Shaping a nanobody interface against a pyridoxamine 5'-phosphate oxidase family protein

A surface that mixes small hydrophobic groups with amides, carboxylates and exposed backbone poses a chemical problem: a binder must cover the nonpolar atoms without stranding the polar ones. The site considered here, on a pyridoxamine 5'-phosphate oxidase family protein from Segeticoccus, spreads such a mixture over a helix, strands and loops. All structures and binding outcomes described here are computed, not measured.

Target sequence: MSTFISPQNSAVGTDHRGSLVLPQAACLQRVAAVPVGRVGFRSGGDVLILPVNHLVSGTTVVFRTEWGAKVEALSDGTPVSFEADAFDARSRTGWSVLVKGTAEWVTDDSECQELDRRAGASWLPAGMDPVWIRIRPEEITGRELGPLEPTAAPATPA

Starting nanobody: EVQLVESGGGLVQAGDSLRLSCTASGRIPEDDGMAWFRQAPGKEREFVSVIWPDADITDYADSVRGRFSISADSAKNTVYLQMNSLKPEDTAVYYCAVLDASGFLKQYNEDYYDHWGQGTQVTVSS

Folding the sequences together gives this model.
């Protein structure tokens, strides 16, 4: 039986700093466990980052936002990046996940209703017409930063 | 050699339900994906649903989302497809297939699947 079954929490006694890379499915599980991520995309020659309350639906990342010019840029197969993470600054442990893929609108009403139910109350102001955006991953990468090879914190000059 | 055998197909009326099963004759690694595809007469084979049991991840084609549900019993090397609210356009031969773990995110493309069942016919009359 292989010792590499899932997240690198195995009994393998040797840590390979490059082997902190998470399998793609484990990355998506972590993304599902946090409520906020960030969508990066190009708009008019700029690179923009939009914080979002996301969900994981199947193998896709979805989020609800208000209609507007920035949302129009996230449609019809637009290349995007999505990032989520969890860090504890004190222990310098955590993980980060980068999803590269394409964005599209979710247009099926019954799917939108189900996503609304999962999302619960919106962080968006009432009275706006929200849209659901789906990110279809083409590549998912992730890293764990942890105590496998502890690094002393920078010494205070005292 | 792994062989996949589908069962549970048949003739039903629109609105009915069916449950398909697919059992592998040999061991399937738990981190492999198991999927259903279907092929209607005169059409290309299309993705229906996938499950990654180790990661507890499922996904569905848009045309079946909310109506179909995939599940697996890894101890029995079996994947199930529960098909509810069947429509005439669901009429097809349904195929079970297995995808290696390195194929994650490629599950929608039939070309990446190495092991296929012989298929089971589902016919939905109006």
């Amino acid at each position: 039986m292989s010792t590499f079954i899932s997240p690198q929490n195995s009994a393998v006694g040797t840590d390979h700093r490059g082997s902190l890379v998470l399998p793609q499915a484990a990355c998506l599980q972590r993304v599902a466990a946090v409520p906020v991520g960030r969508v990066g995309f190009r708009s008019g020659g700029d690179v923009l980052i939009l914080p979002v309350n996301h969900l994981v639906s199947g193998t896709t990342v979805v989020f609800r936002t208000e209609w507007g010019a920035k949302v129009e840029a996230l449609s019809d197969g637009t290349p995007v990046s999505f990032e989520a993470d969890a860090f504890d600054a004190r222990s310098r442990t955590g993980w980060s996940v980068l999803v590269k893929g394409t964005a599209e609108w979710v247009t099926d009403d019954s799917e939108c209703q189900e996503l609304d139910r999962r999302a619960g109350a919106s962080w968006l102001p009432a009275g706006m017409d929200p849209v659901w955006i789906r990110i279809r991953p083409e590549e998912i990468t992730g890293r764990e930063l942890g105590p496998l090879e502890p690094t002393a914190a920078p010494a205070t000059p005292a | 050699e792994v062989q996949l055998v589908e069962s549970g197909g048949g003739l039903v009326q629109a609105g009915d339900s069916l449950r398909l099963s697919c059992t592998a004759s040999g061991r399937i690694p738990e981190d492999d994906g198991m999927a259903w595809f279907r092929q209607a007469p005169g059409k290309e084979r299309e993705f229906v649903s996938v499950i990654w049991p180790d990661a507890d991840i499922t996904d569905y084609a848009d045309s079946v989302r909310g109506r179909f549900s995939i599940s697996a019993d890894s101890a029995k090397n079996t994947v199930y497809l529960q098909m509810n609210s069947l429509k005439p356009e669901d009429t097809a031969v349904y195929y079970c297939a297995v995808l290696d773990a390195s194929g994650f995110l490629k599950q929608y493309n039939e070309d990446y699947y190495d092991h296929w069942g012989q298929g089971t016919q589902v016919t939905v009359s109006s």

Numbering is sequential along each chain. Initially, the binder's CDR2 lies against target Ala25, Leu28, Gln29, Gly58 and Thr59, while CDR3 covers Gln24 and its neighbours and reaches the strand from Pro137 to Ile140. Each trial mutates the best binder so far, called the template, and is compared with it.

Trial 1 combines D59N/L105H. Binder Asp59 touches target Gly58 and hydrogen-bonds to Thr59, while binder Leu105 rests on Gln24 and the Pro137–Ile140 strand. The variant scores below the template. It cannot be placed reliably, so its contacts are unknown; lost charge or lost hydrophobicity could be responsible.

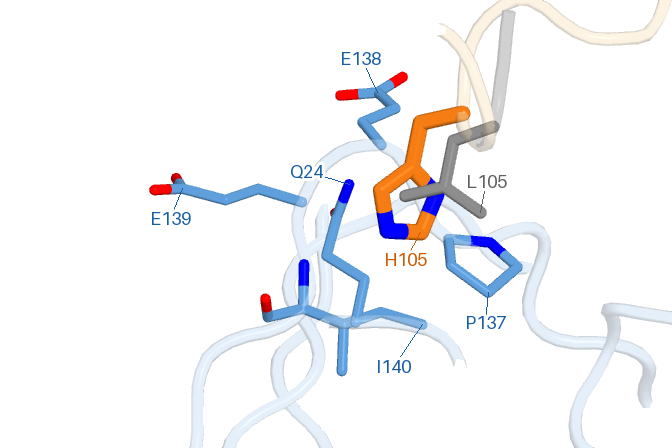
L105H is overlaid on the earlier pose, with the old side chain gray, the new one orange, and target Gln24 and Pro137–Ile140 blue. Throughout, dashed lines are the polar contacts of just the one model drawn; the text counts only contacts that most of the models share.

Trial 2, T58L/G103N, changes a threonine that grazes target Gly58 and Thr59 and a glycine without persistent contact. The modelled interface improves, and this becomes the template. Neither new residue steadily touches the target, but the pose shifts and binder Trp52 meets target Ala25, suggesting an indirect benefit from one or both mutations.

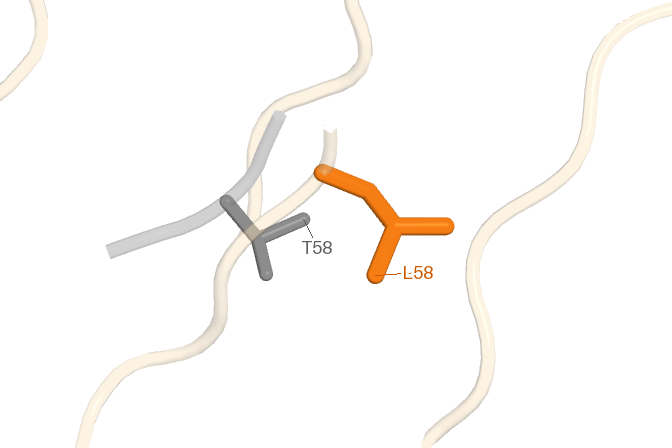
T58L is shown with no target residue near enough to draw.

In trial 3, F104L replaces a CDR3 ring lying against target Gln24, Ala25, Leu28, Thr59 and Ile140. The mutation is expected to reduce affinity and is dropped. No dependable pose emerges; perhaps leucine cannot reproduce the ring's broad packing.

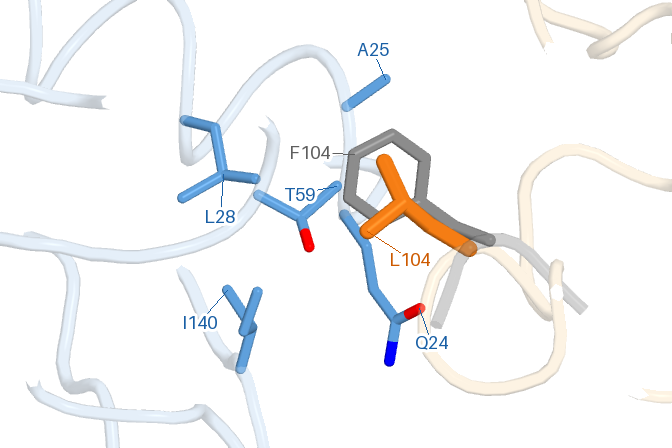
F104L appears with target Gln24, Ala25, Leu28, Thr59 and Ile140.

Trial 4, S102Q/F104V, alters the same phenylalanine and a serine that only brushes target Gln24. The pair scores above the template and is kept. In a shifted pose, binder Gln102 reaches target Val12 and Pro23, while Val104 packs against Gln24, Ala25 and Thr59 and hydrogen-bonds to Gln24 through its backbone. Binder Ala101 also meets Pro23, Ile57 gains Gly58, and the backbone bond to target Gln29 passes from Ala55 to Asp54. Longer reach at 102 and less bulk at 104 may seat the loop better, though their contributions cannot be separated.

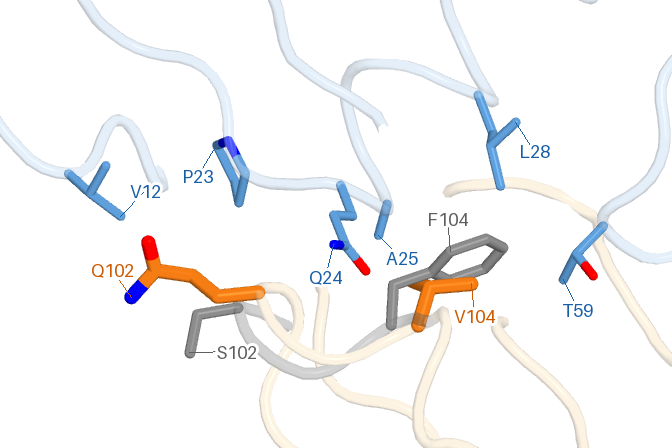
S102Q/F104V is shown with the old binder overlaid on the new pose, beside target Val12, Pro23–Ala25, Leu28 and Thr59.

Trial 5 introduces D54H in CDR2, where the aspartate's backbone hydrogen-bonds to target Gln29. The modelled interface improves, and the histidine is carried forward. The pose moves, leaving His54 only skimming Gln29, so the contacts do not explain the gain.

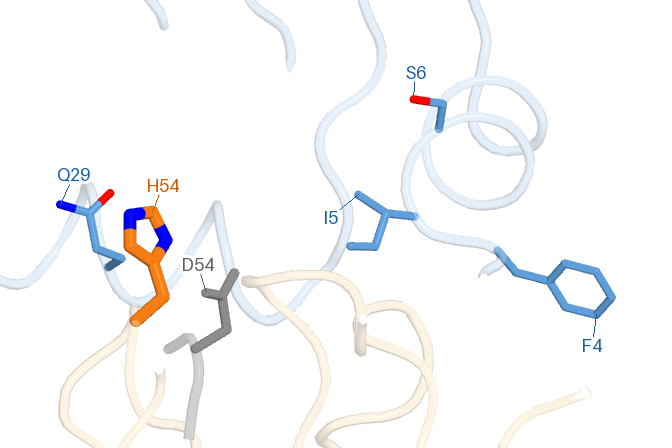
D54H is drawn near target Phe4, Ile5, Ser6 and Gln29.

In trial 6, A101S changes an alanine that sits on target Pro23 and forms backbone-to-backbone hydrogen bonds with Gln24 and Ala25. The variant scores far below the template. Serine retains these contacts, so the cost may lie in confining a hydroxyl without a good partner.

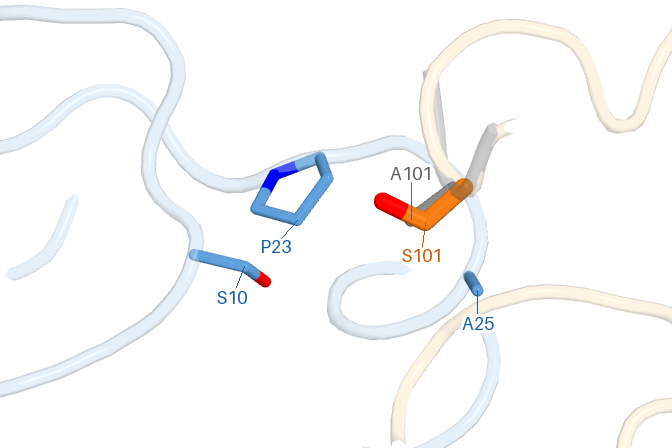
A101S appears with target Ser10, Pro23 and Ala25.

Trial 7 pairs V104L/D111N. The valine contacts target Gln24, Ala25 and Thr59, whereas the aspartate has no lasting contact. The modelled interface deteriorates sharply. Binder Asn111 stays unengaged, Leu104 adds target Leu28 and Ala55 meets Ala25, but Ile57 leaves Gly58 and Ala101 loses its backbone bond with Ala25. Leucine's shape may disturb the loop's seating, although it is not tested alone here.

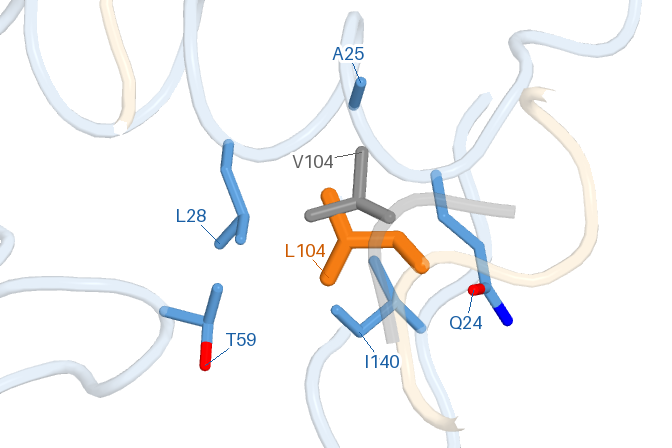
V104L is shown among target Gln24, Ala25, Leu28, Thr59 and Ile140.

Trial 8, D31L, concerns a CDR1 aspartate on the fringe of target Pro23, Ala25 and Ala26. Predicted affinity is essentially unchanged, and the template stands. Leucine settles on Ala26 as the pose shifts, apparently too peripheral a contact to bring a net benefit.

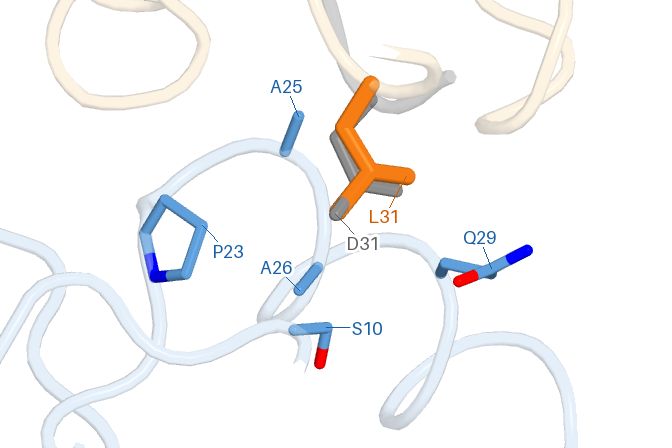
D31L is drawn with target Ser10, Pro23, Ala25, Ala26 and Gln29.

In trial 9, G26F/I57F replaces a glycine with no stable contact and an isoleucine resting on target Leu28 and Gly58. The design scores below the template. The pose shifts, binder Phe57 adds target Thr59, Val104 gains Leu28, and Phe26 remains unengaged. The added contacts do not explain the loss, though either ring might strain its loop.

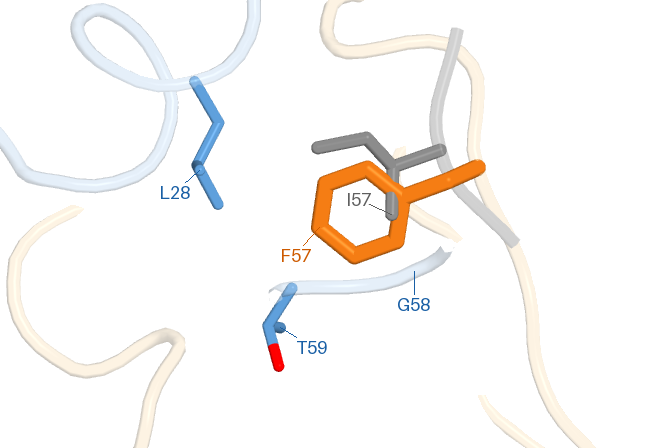
I57F appears beside target Leu28, Gly58 and Thr59.

Trial 10, P29F/N103H, changes a CDR1 proline lying on target Ile5 and an asparagine that grazes Gln24. Together they are expected to reduce affinity. Histidine remains just as marginal, while phenylalanine gives up Ile5, which may account for the decline.

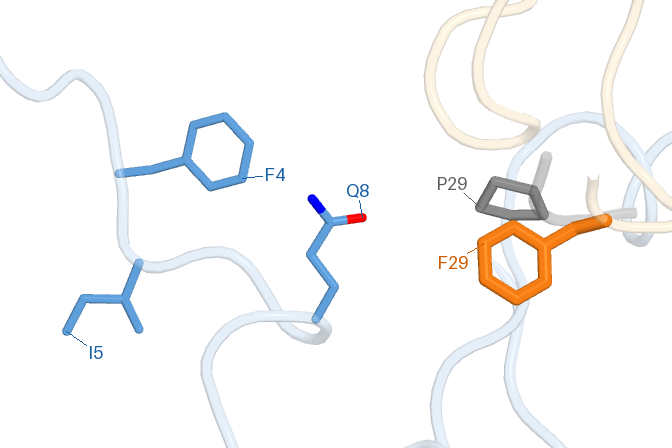
P29F is shown near target Phe4, Ile5 and Gln8.

Trial 11 makes L105A, at the leucine that spans target Gln24 and Pro137–Ile140 and bonds to Gln24 through its backbone. The variant scores far below the template and has no reliable pose. A methyl group probably cannot cover the proline, isoleucine and glutamate methylenes of this strand.

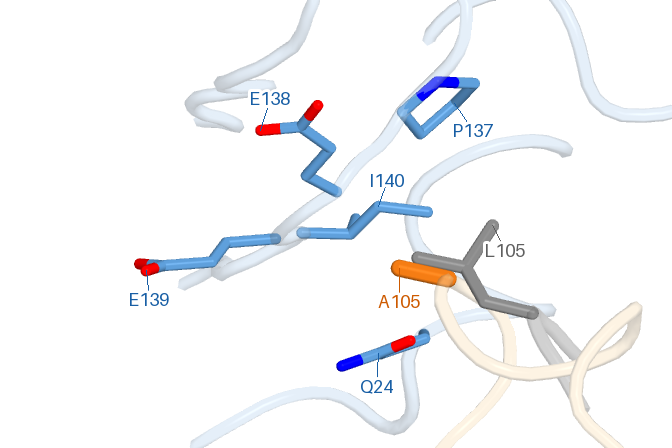
L105A is drawn with target Gln24 and Pro137–Ile140.

In trial 12, P29W/I57S alters the proline on target Ile5 and the isoleucine on Leu28 and Gly58. The modelled interface deteriorates greatly. Tryptophan merely brushes target Asn9, and serine exchanges nonpolar packing for a hydrogen bond to the Gly58 backbone. That bond seems insufficient to repay the packing lost at both positions.

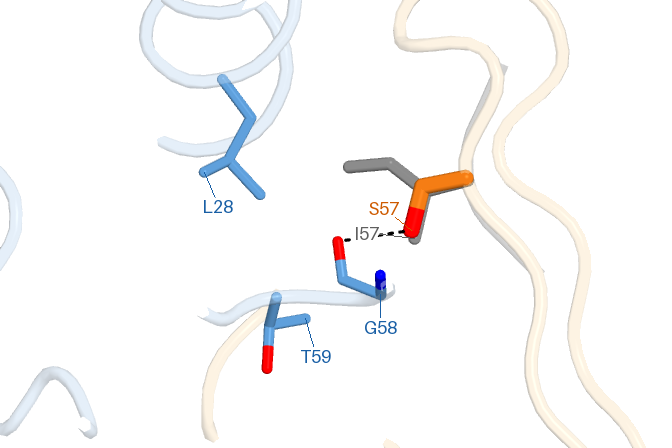
I57S appears with target Leu28, Gly58 and Thr59.

Trial 13, I28T/N103M, involves a binder isoleucine without steady contact and the asparagine at the edge of target Gln24. A large fall in affinity is predicted. The pose shifts, yet threonine stays unengaged and methionine marginal. The contacts offer no explanation; altered loop conformation is one possibility.

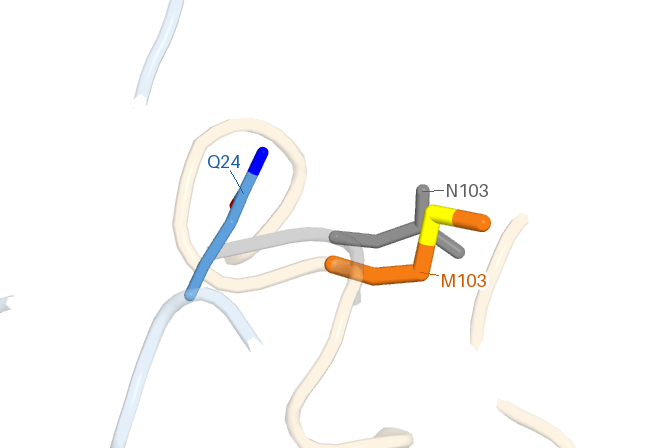
N103M is shown beside target Gln24.

Trial 14 combines Q102N/V104L. The glutamine touches target Val12 and Pro23, and the valine touches Gln24, Ala25 and Thr59. This pair scores far below the template. The shorter Asn102 loses Val12, while Leu104 adds Leu28. As in trial 7, binder Ala101 loses its bond with target Ala25 and Ile57 leaves Gly58, strengthening the inference that leucine fits poorly at 104.

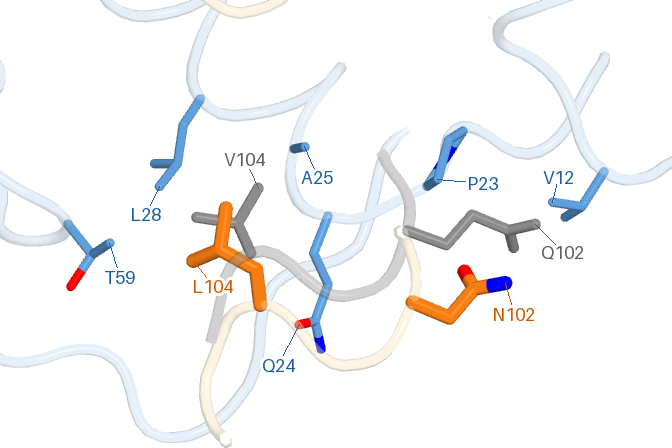
Q102N/V104L is drawn with target Val12, Pro23–Ala25, Leu28 and Thr59.

In trial 15, P29I alone replaces the proline on target Ile5. The modelled interface deteriorates. Isoleucine finds no persistent contact, and binder Val104 loses target Thr59. Since every replacement tried here forfeits Ile5, proline's rigid ring may be what holds CDR1 against it.

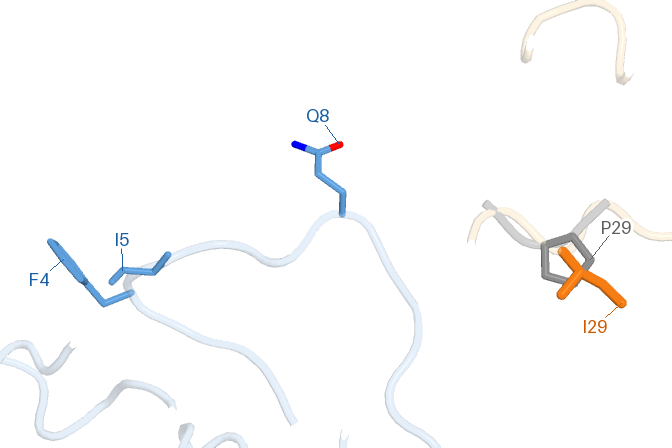
P29I appears near target Phe4, Ile5 and Gln8.

Trial 16, Q107K, changes a CDR3 glutamine that scarcely reaches target Thr59. The mutation is expected to enhance affinity and enters the template. Lysine both packs against Thr59 and hydrogen-bonds to it, plausibly because its long aliphatic stem ends in a donor. Binder His54, Ala55 and Asp59 also gain contacts with target Gln29, Ala25 and Gly58, respectively, while Ile57 releases Gly58.

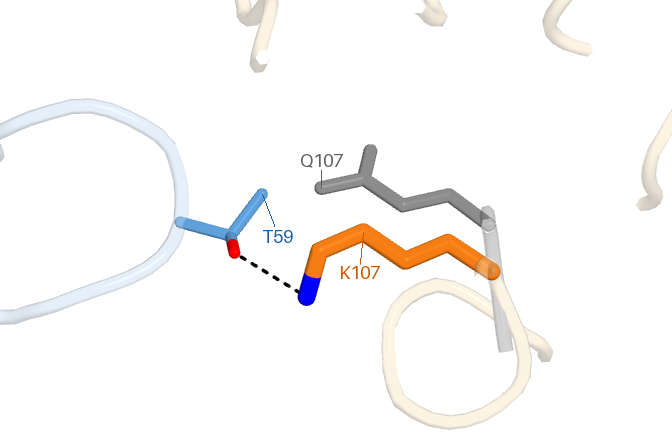
Q107K is shown beside target Thr59.

Trial 17, N103Y/L105F, changes the asparagine bordering target Gln24 and the leucine on Gln24 and Pro137–Ile140. The variant scores far below the template. Tyrosine remains marginal; phenylalanine keeps Gln24, Pro137 and Ile140 but trades Glu138 and Glu139 for Thr59. A flat ring may follow the strand less well, although the tyrosine could share responsibility.

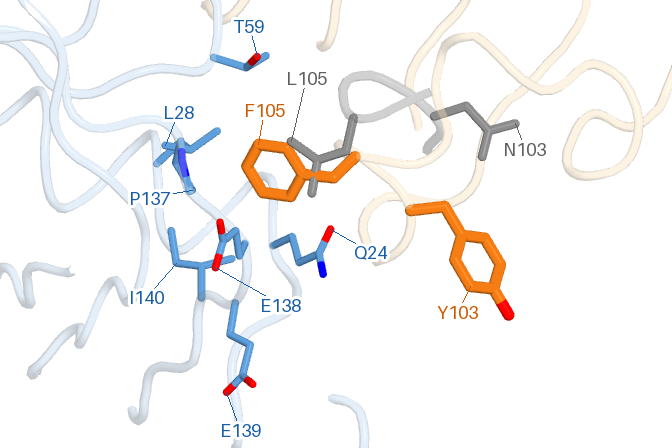
N103Y/L105F is drawn with target Gln24, Leu28, Thr59 and Pro137–Ile140.

The best design overall is that of trial 16, carrying D54H/T58L/S102Q/G103N/F104V/Q107K. It scores far above the starting nanobody, and its interface is predicted with confidence.

Final sequence: EVQLVESGGGLVQAGDSLRLSCTASGRIPEDDGMAWFRQAPGKEREFVSVIWPHADILDYADSVRGRFSISADSAKNTVYLQMNSLKPEDTAVYYCAVLDAQNVLKKYNEDYYDHWGQGTQVTVSS

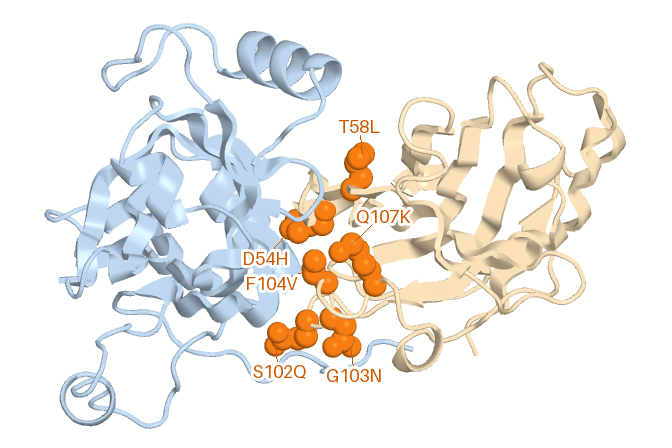
The final complex shows the target in pale blue and the binder in pale orange, with mutated side chains as orange spheres.

The predictions favor a binder whose CDR3 backbone hydrogen-bonds to target Gln24 and Ala25, with side chains shaped to preserve that fit. They prefer small, nonpolar alanine at 101 against target Pro23, leucine at 105 along Pro137–Ile140, and a long donor, lysine, at 107 beside Thr59. Glutamine at 102 and compact valine at 104 are favored as a pair, as are Leu58 and Asn103. Around this core, the preferred binder keeps Pro29 and His54 and, on less direct evidence, aliphatic Ile57 on target Leu28 and Asp59 bonded to Thr59.

The predictions disfavor a hydroxyl at 101, leucine at 104, truncation at 105 and replacement of Pro29. Rings at 57 or 105 also fare poorly, though they are tested only alongside other mutations. On this surface, extra bulk appears to matter less than a well-seated loop.